Computed binding effects of paired replacements in an antibody Fv directed at a DUF1330 domain-containing protein

The target is a DUF1330 domain-containing protein from Bacteroidota; the chain shown may be one domain of a longer sequence. The binder is an antibody Fv made of a heavy and a light variable domain. Structures and binding effects alike are computed, and however plausible they look, they remain predictions that no measurement has tested. Antibody residues are numbered sequentially along each chain, not by an antibody numbering scheme.

Target sequence: MNLKIFLIIIGFINPQEQESFEHYATTMRTLYETVDAKVVDPYPIVQTIKGDEKPDFIMVVEFPNQEAFVKLFSSEAYQKIVPYREKGFKKLDVFVSKK

Starting Fv, heavy chain then light chain: VH: DVQLQESGPSLVKPSQTLSLTCSVTGDSVKSRLMSWIRKFPGNRLEYMGYVLNEDFTNYNPSLKSRISITRDTSKNQYYLDLNSVTTEDTATYYCANGGMEYWGQGTLVTVSA VL: DIVLTQSPATLSVTPGNSVSLSCRASQSVDDDLHWYQQKSHESPRLLIKYANQLFSGIPSRFSGSGSGTDFTLSINSVETEDFGMYFCQQDDLFTITFGGGTKLEIK

Co-folded model of the target and the binder:
């Protein structure tokens, strides 16, 4: 029995590559479903009140276990969209968390 | 099943970079995440870190300024680089799959002047 | 960091007798605790996954129990091939640590 994994994702969208961002985001929703991951809707960031970072959004993805996380991110389907991730984001931070 | 084999130098001088290769054959699903582990004299095991494909890594905090784990998917090989070694890095080095169900045979690396 | 403390450090046993090896975690790891055997000049060999799941090909005289912080590896009727080192290992969200080991030796 494995612990649930929570990814905290902080995105800085590249506004000049909107199509790449949208392709990545849309494909990722499908991929999350294939491993029974649950997505909390993204929260757009409207203002930074302390610190220097100005992300566009934050979201949380709950994976049922470590195996689901590894399966998704090691999949051929994910590898195919990595170029869109690289173009569509100025910066993308992904953290593993737990409750 | 997965078969793993470590290769690289058996003797490295202090301050140099230790570079090892793990060659993998067999079940590609079980080799999606690959780890490096070392065993010190005195039988203490230390998990060094992993790479998931060529994208995600996680390193033991005690090593994070000195360690790099990478993958060449076309060759089905994984690499360990450990910078600025000292005699305290003398150990037998193993690669293992993500579930650590399969381990390489291990390679002894001695750090000595 | 999660610390795994194995006891005893050395366990002497006459073949045919049964033994139990202890692994204690500094905080709960639920059931994400695994057991390995390492004989002289060999690589570690996975025995038990997830506290109590016998790995394929491992003799049924090996078994595991426990959850949370206290775990036990049991060897029923120790055979001469069982002597060597035994390690526990936990995997909590990619934070992986090993216990210090128990040496099982002939009495």
């Amino acid at each position: 029995m494995n612990l649930k994994i929570f990814l905290i994702i902080i995105g800085f969208i590249n506004p000049q590559e909107q199509e790449s961002f949208e392709h990545y985001a849309t494909t990722m929703r499908t991929l999350y479903e294939t491993v029974d991951a649950k997505v909390v809707d993204p929260y757009p960031i409207v203002q930074t009140i302390k610190g220097d970072e100005k992300p566009d959004f934050i979201m949380v993805v709950e994976f049922p276990n470590q195996e689901a996380f590894v399966k998704l991110f090691s999949s051929e389907a994910y590898q195919k969209i990595v170029p869109y991730r690289e173009k569509g984001f100025k910066k993308l931070d992904v953290f593993v968390s737990k409750k | 099943d997965v078969q793993l084999q470590e290769s690289g130098p058996s003797l490295v001088k202090p301050s140099q970079t230790l570079s090892l290769t793990c060659s993998v054959t067999g079940d590609s699903v079980k080799s999606r995440l690959m780890s490096w582990i070392r065993k010190f004299p005195g039988n203490r095991l230390e998990y060094m870190g992993y790479v998931l494909n060529e994208d995600f890594t996680n390193y033991n905090p005690s090593l994070k300024s000195r360690i790099s784990i990478t993958r060449d998917t076309s060759k089905n090989q994984y690499y360990l680089d450990l910078n600025s070694v000292t005699t305290e890095d003398t150990a037998t080095y193993y690669c293992a799959n993500g579930g650590m169900e399969y381990w390489g045979q291990g390679t002894l690396v001695t750090v000595s002047a | 960091d999660i610390v795994l403390t194995q006891s005893p450090a050395t366990l002497s046993v006459t073949p045919g007798n049964s033994v139990s090896l202890s692994c204690r975690a500094s905080q709960s790891v639920d059931d994400d605790l695994h057991w390995y055997q390492q004989k002289s000049h060999e690589s570690p060999r996975l025995l038990i996954k997830y506290a109590n799941q016998l790995f394929s090909g491992i003799p049924s005289r090996f078994s595991g129990s426990g959850s949370g912080t206290d775990f036990t590896l049991s060897i029923n009727s120790v055979e001469t091939e069982d002597f060597g080192m035994y390690f526990c290992q936990q995997d909590d969200l990619f934070t992986i640590t090993f216990g210090g080991g128990t040496k099982l030796e002939i009495k």

The site on the target brings together the beginning of the chain (Met1, Asn2, Ile5), a largely helical stretch from Gln66 to Gln79, Arg85, and Lys98 near the end. Its centre is greasy, with Phe69, Val70 and Phe73 exposed to the antibody, while Arg85 and Lys98 offer positive charge. In the starting model, heavy Leu33, Leu52 and Phe56 cover the greasy centre together with light Phe94, and light Leu93 lies against Ile5 and Lys98. Heavy Asp55 pairs with target Arg85, and light Asp92 with target Lys98. Heavy Asn53, light Asp31, light Tyr50 and light Asp91 add hydrogen bonds. This Fv is the first incumbent.

1. The first mutant, heavy D55E + light L93I, is predicted to weaken binding greatly, so the incumbent stays. Heavy Asp55, in CDR-H2, forms a salt bridge with target Arg85; light Leu93, in CDR-L3, rests against target Ile5 and Lys98. Neither new side chain has a reliable modelled position, so their contacts are unknown. Glu keeps the negative charge but is longer than Asp, and that extra length may not suit the pairing with Arg85.

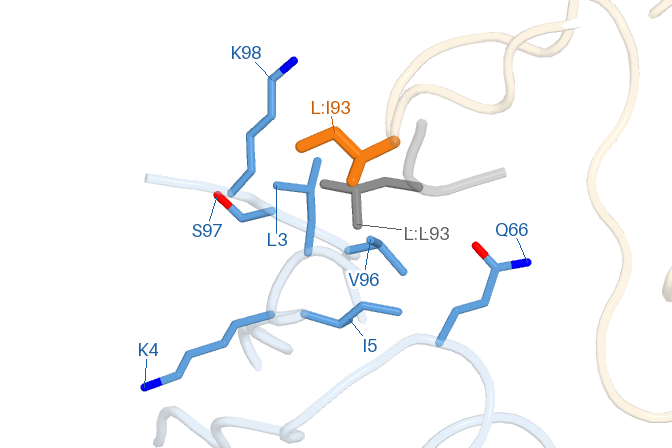
Light L93I laid onto the earlier design's pose, near target Ile5, Gln66 and Lys98, with the old side chain gray, the new one orange and the target's residues blue. These views use one predicted model apiece and draw its polar contacts as dashes; only those that persist from model to model count as bonds in the text.

2. Heavy L52E + light Y50E is predicted to weaken binding by a wide margin, and the incumbent is unchanged. Heavy Leu52, in CDR-H2, sits against target Val70 and Ser74. Light Tyr50, in CDR-L2, touches target Asn2 and hydrogen-bonds to it. The model does not settle where either Glu goes. A likely factor is that a charged side chain is poorly matched to the greasy surface that Leu52 covers.

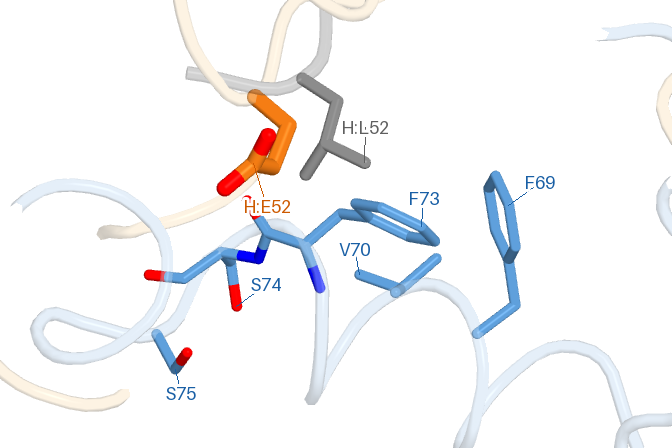
Heavy L52E beside target Phe69, Val70, Phe73 and Ser74.

3. In the mutant heavy F56I + light L93I, binding is predicted to weaken, and neither replacement is kept. Heavy Phe56, in CDR-H2, lies against target Phe69 and Phe73, while light Leu93 contacts Ile5 and Lys98. The contacts of the two Ile side chains cannot be read with confidence. Ile is greasy like Phe but has no aromatic ring, which may leave the two target phenylalanines less well covered.

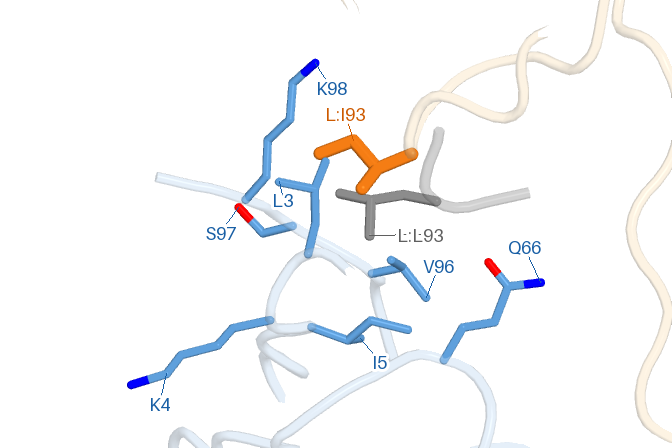
Light L93I laid onto the earlier design's pose, near target Ile5, Gln66 and Lys98.

4. Heavy R32L + light L93F is also predicted to weaken binding, so the incumbent carries on. Heavy Arg32, in CDR-H1, sits against target Ser74, and light Leu93 against Ile5 and Lys98. No dependable contacts emerge for the replacements. Leu gives up the polarity of Arg beside a polar serine, and Phe is bulkier than Leu; either change could contribute, and the pair does not separate them.

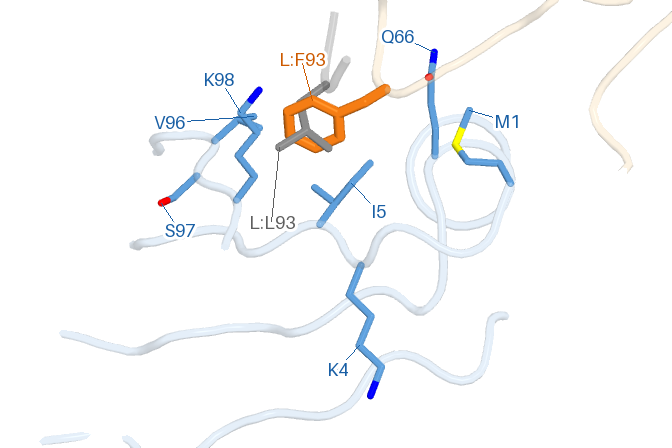
Light L93F near target Ile5, Gln66, Val96 and Lys98.

5. With heavy N53D + light D31G, binding is predicted to weaken greatly, and the mutant is dropped. The side chain of heavy Asn53, in CDR-H2, hydrogen-bonds to the backbone of target Phe73 and also touches Ser74 and Gln79. Light Asp31, in CDR-L1, hydrogen-bonds to the backbone of target Met1. What replaces these contacts is unclear. Gly has no side chain with which to restore the bond at Met1, which probably accounts for part of the loss.

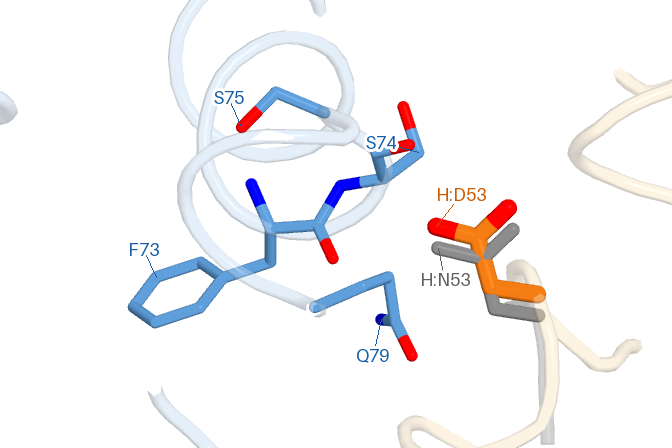
Heavy N53D laid onto the earlier design's pose, near target Phe73, Ser74 and Gln79.

6. Heavy R32N + heavy N53T is predicted to weaken binding, leaving the incumbent in place. Both replacements fall on the heavy chain, in CDR-H1 and CDR-H2. Arg32 contacts target Ser74; Asn53 reaches the backbone of Phe73 and touches Ser74 and Gln79. The new contacts are not resolved. Thr is polar but lacks the amide of Asn, so it may be a poor substitute at Phe73.

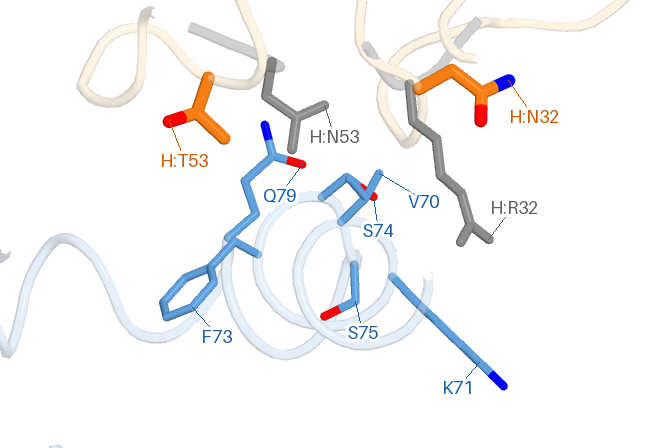
Heavy R32N and heavy N53T near target Phe73, Ser74 and Gln79.

7. The double replacement light D92Q + light F94A is predicted to weaken binding greatly, and it is not carried forward. Both residues belong to CDR-L3. Asp92 forms a salt bridge with target Lys98, and Phe94 covers Ile5, Gln66, Phe69 and Val70. The mutant's own contacts are uncertain. Gln has no charge to offer Lys98 and Ala is far smaller than Phe, so both sites plausibly lose out.

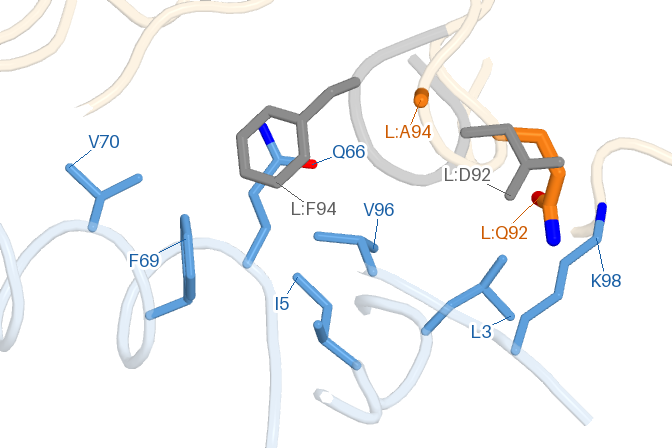
Light D92Q and light F94A laid onto the earlier design's pose, near target Gln66, Phe69, Val70 and Lys98.

8. Heavy R32L + light Y50R is predicted to weaken binding, and the incumbent holds. Heavy Arg32 contacts target Ser74, and light Tyr50 both touches and hydrogen-bonds to target Asn2. Neither Leu32 nor Arg50 can be placed with confidence. The exchange at light 50 removes an aromatic ring that lies on Asn2, which may matter, though the loss cannot be divided between the two chains.

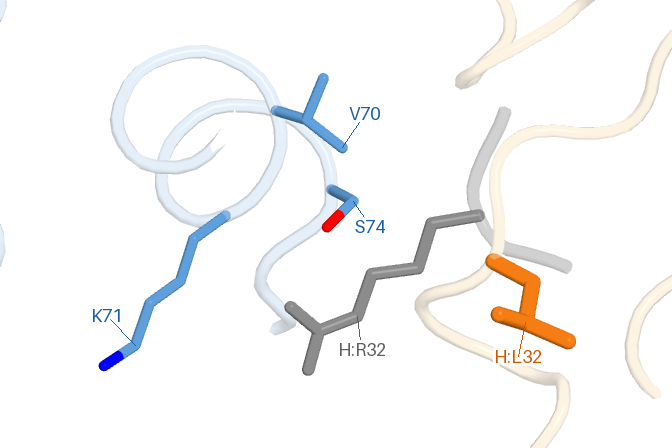
Heavy R32L near target Val70, Lys71 and Ser74.

9. For heavy D55S + light F94L, binding is predicted to weaken greatly, so both original residues remain. Heavy Asp55 pairs with target Arg85, and light Phe94 covers Ile5, Gln66, Phe69 and Val70. The model gives no firm contacts for Ser55 or Leu94. Ser is uncharged and cannot form a salt bridge with Arg85, a likely contributor here.

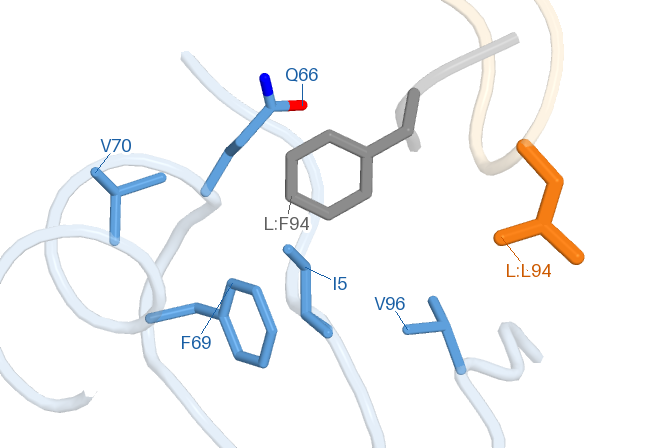
Light F94L laid onto the earlier design's pose, near target Ile5, Gln66, Phe69 and Val70.

10. Heavy L33T + light D92N is predicted to weaken binding, and the incumbent survives. Heavy Leu33, in CDR-H1, lies against target Val70, while light Asp92 forms the salt bridge with Lys98. The replacements' contacts remain undetermined. Asn is close to Asp in size but neutral, which suggests that charge matters opposite Lys98, although the more polar Thr33 may also play a part.

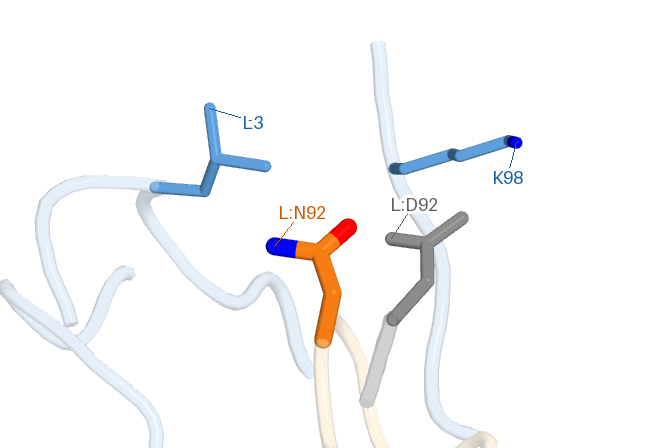
Light D92N near target Leu3 and Lys98.

11. Light D92S + light F94L is predicted to weaken binding, and the incumbent does not change. Asp92 again gives up its salt bridge with target Lys98, and Phe94 its place over Ile5, Gln66, Phe69 and Val70. The positions of Ser92 and Leu94 are too uncertain to interpret. Ser cannot supply the negative charge that Lys98 meets in the incumbent, which fits the predicted loss.

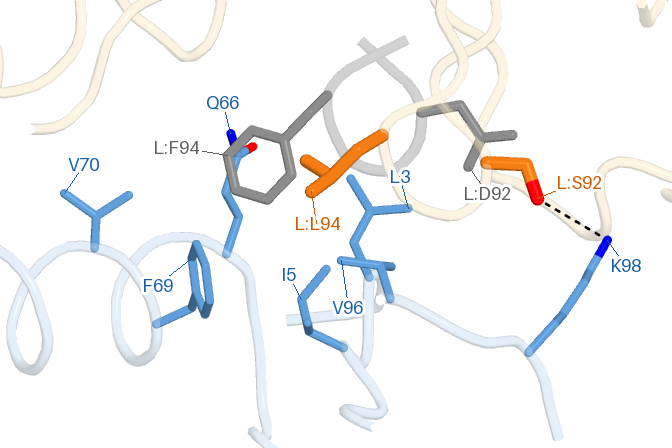
Light D92S and light F94L near target Gln66, Phe69, Val70 and Lys98.

12. Heavy L52F + light F94M is predicted to weaken binding, so neither replacement is retained. Heavy Leu52 lies on target Val70 and Ser74; light Phe94 covers Ile5, Gln66, Phe69 and Val70. The new contacts stay unknown. Both new side chains are greasy, so polarity is not the obvious problem; the larger Phe52 may be crowded, or Met94 may miss the ring it replaces.

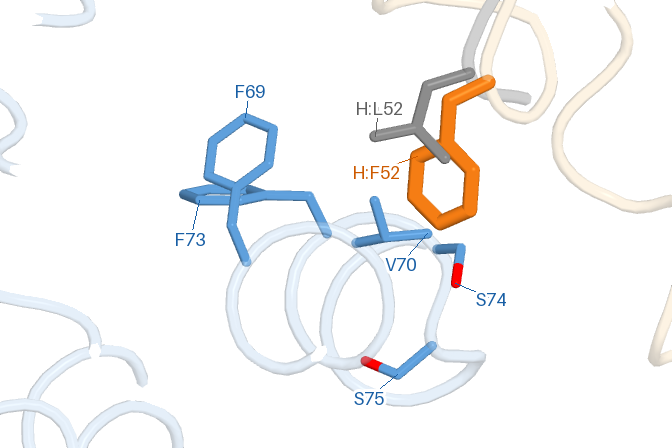
Heavy L52F laid onto the earlier design's pose, near target Phe69, Val70, Phe73 and Ser74.

13. Heavy R32D + light F55Y is predicted to strengthen binding greatly and becomes the new incumbent. Where heavy Arg32 touches target Ser74, Asp32 hydrogen-bonds to Ser74 through its own backbone. Light residue 55, in CDR-L2, has no steady target contact before or after. The antibody also shifts on the target: heavy Ser31 now meets Lys71 and Ser75 and heavy Leu52 gains Phe73, while heavy Phe56 leaves Phe73 and light Leu93 leaves Ile5. Asp may suit the neighbourhood of Lys71 by its negative charge, which neither Leu nor Asn brings, but the shift and the second replacement keep this tentative.

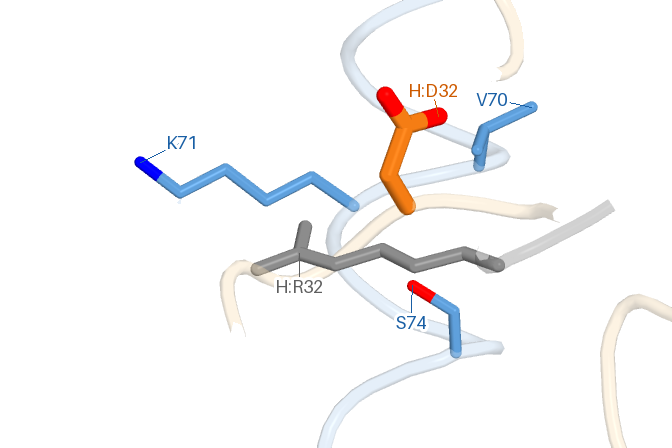
Heavy R32D near target Val70, Lys71 and Ser74.

14. Made on the new incumbent, heavy S31L + heavy L52E is predicted to weaken binding greatly and is set aside. Heavy Ser31, in CDR-H1, contacts target Lys71 and Ser75; heavy Leu52 now covers Phe69, Val70, Phe73 and Ser74. Neither replacement settles into a trustworthy position. A charged Glu at the greasy centre of the site is the more evident liability, though Leu31 may add to it.

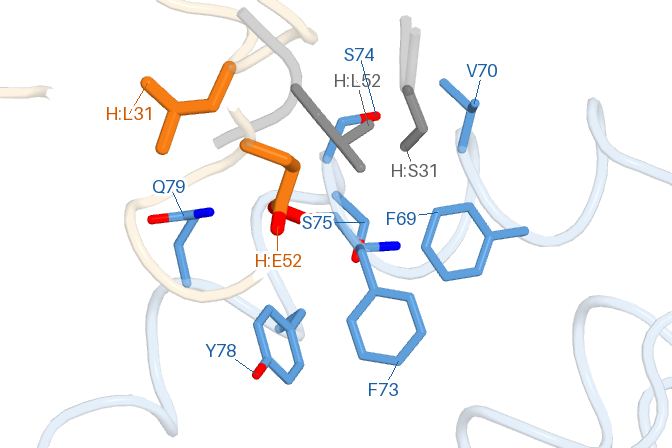
Heavy S31L and heavy L52E near target Phe69, Val70, Phe73 and Ser74.

15. Heavy K30T + light L93I is predicted to strengthen binding, and both replacements pass into the new incumbent. Heavy residue 30, in CDR-H1, has no steady target contact as Lys or as Thr. Light Leu93, which in the shifted pose lies on Gln66, Phe69 and Val70, gives way to an Ile that keeps Gln66 and Phe69 and adds a backbone hydrogen bond to Gln66. Heavy Ser31 loses its contacts with Lys71 and Ser75. Ile is as greasy as Leu and similar in size, so it plausibly preserves the packing; the contacts do not fully explain the gain.

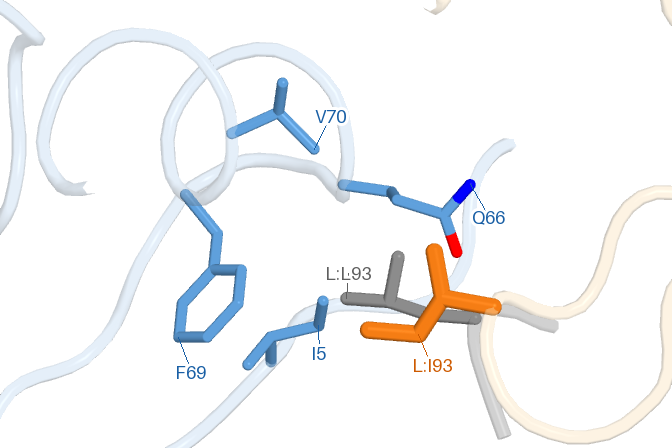
Light L93I near target Gln66, Phe69 and Val70.

16. Heavy N53T + light Q53E is predicted to weaken binding greatly, and the incumbent remains. The side chain of heavy Asn53 hydrogen-bonds to the backbone of target Phe73, whereas light Gln53, in CDR-L2, has no steady contact to lose. The mutant's contacts cannot be trusted. As before, Thr lacks the amide of Asn, a plausible weakness at Phe73, but a contribution from the new charge on the light chain is not excluded.

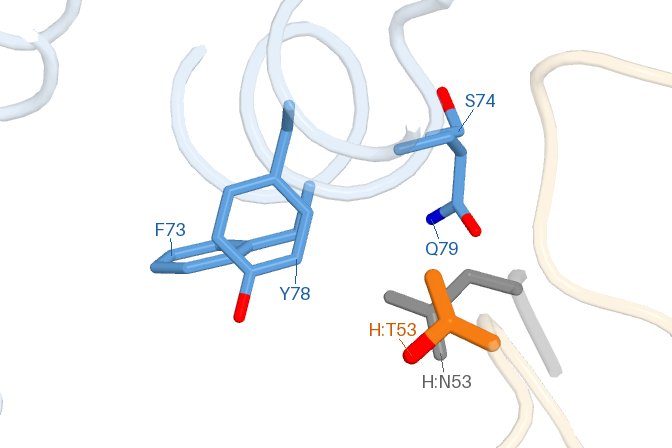
Heavy N53T near target Phe73, Ser74 and Gln79.

17. Heavy L33W + heavy L52V is predicted to weaken binding greatly, and it is rejected. Heavy Leu33 lies on target Val70, and heavy Leu52 covers Phe69, Val70, Phe73 and Ser74. Where the new side chains come to rest is unclear. Trp is much larger than Leu and Val is smaller, so the fit against the greasy centre may suffer at either position.

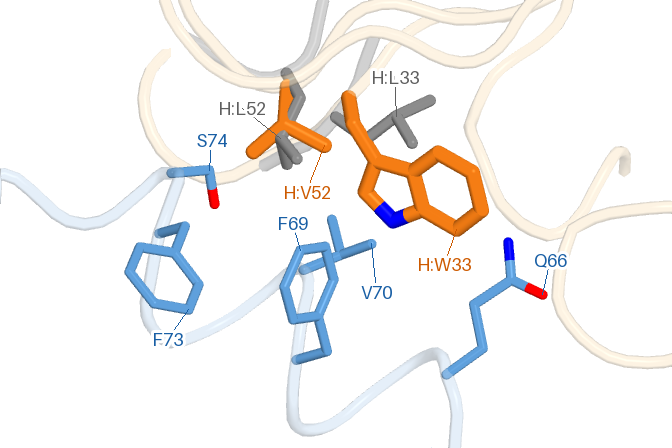
Heavy L33W and heavy L52V near target Phe69, Val70, Phe73 and Ser74.

The best design overall is therefore the mutant of paragraph 15, which carries heavy K30T, heavy R32D, light F55Y and light L93I. It is predicted to strengthen binding greatly relative to the starting Fv, with moderate confidence in its modelled interface.

Final Fv, heavy chain then light chain: VH: DVQLQESGPSLVKPSQTLSLTCSVTGDSVTSDLMSWIRKFPGNRLEYMGYVLNEDFTNYNPSLKSRISITRDTSKNQYYLDLNSVTTEDTATYYCANGGMEYWGQGTLVTVSA VL: DIVLTQSPATLSVTPGNSVSLSCRASQSVDDDLHWYQQKSHESPRLLIKYANQLYSGIPSRFSGSGSGTDFTLSINSVETEDFGMYFCQQDDIFTITFGGGTKLEIK

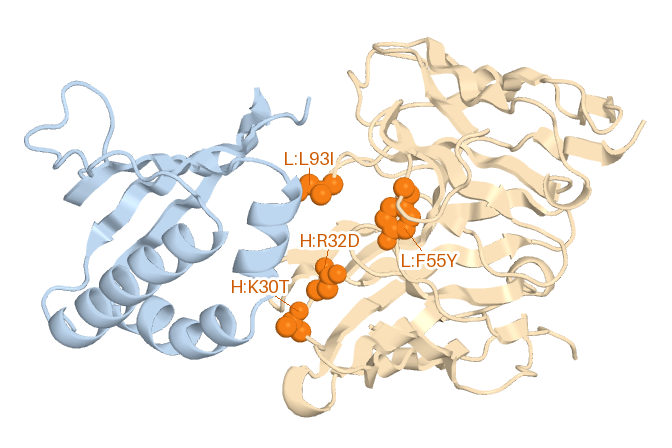
The whole final complex, with the target pale blue, the binder pale orange and the side chains that differ from the start as orange spheres.

What this target wants from a binder, as far as the predictions go, is a greasy centre framed by well-placed charge. Every mutant carries two replacements, so each lesson about a single position is provisional.

At the centre, the predictions favor medium-sized greasy side chains at heavy 33 and 52, where Leu lies over Val70 and, from position 52, also over Phe69, Phe73 and Ser74. Thr and Trp fare badly at 33, as do Glu, Phe and Val at 52. Aromatic residues are favored at heavy 56, against Phe69, and at light 94, where Ala, Leu and Met all appear in weakened mutants; in the final model light Phe94 lies on Val96.

At the edges, the predictions favor Asp at heavy 55 for Arg85 and at light 92 for Lys98. Neutral replacements lose at both, and the longer Glu loses at heavy 55. Asn is favored at heavy 53, where its side chain bonds to the backbone of Phe73, and both Asp and Thr fall short. Light Asp31, bonded to the backbone of Met1, and light Tyr50, which touches Asn2 and bonds to Glu67 in the final model, also look worth keeping.

Two positions depend on context. At heavy 32, Asp arrives with a large predicted gain, while Leu and Asn do not help; light F55Y accompanies it, so the credit is shared. At light 93, Ile appears in losing mutants in the original pose and in a winning one after the shift, so a replacement that fails once may merit another try when the pose changes. Above all, the predictions advise against placing charge in the greasy centre, removing the acids that face Arg85 and Lys98, or trimming the aromatic residues that cover the helix.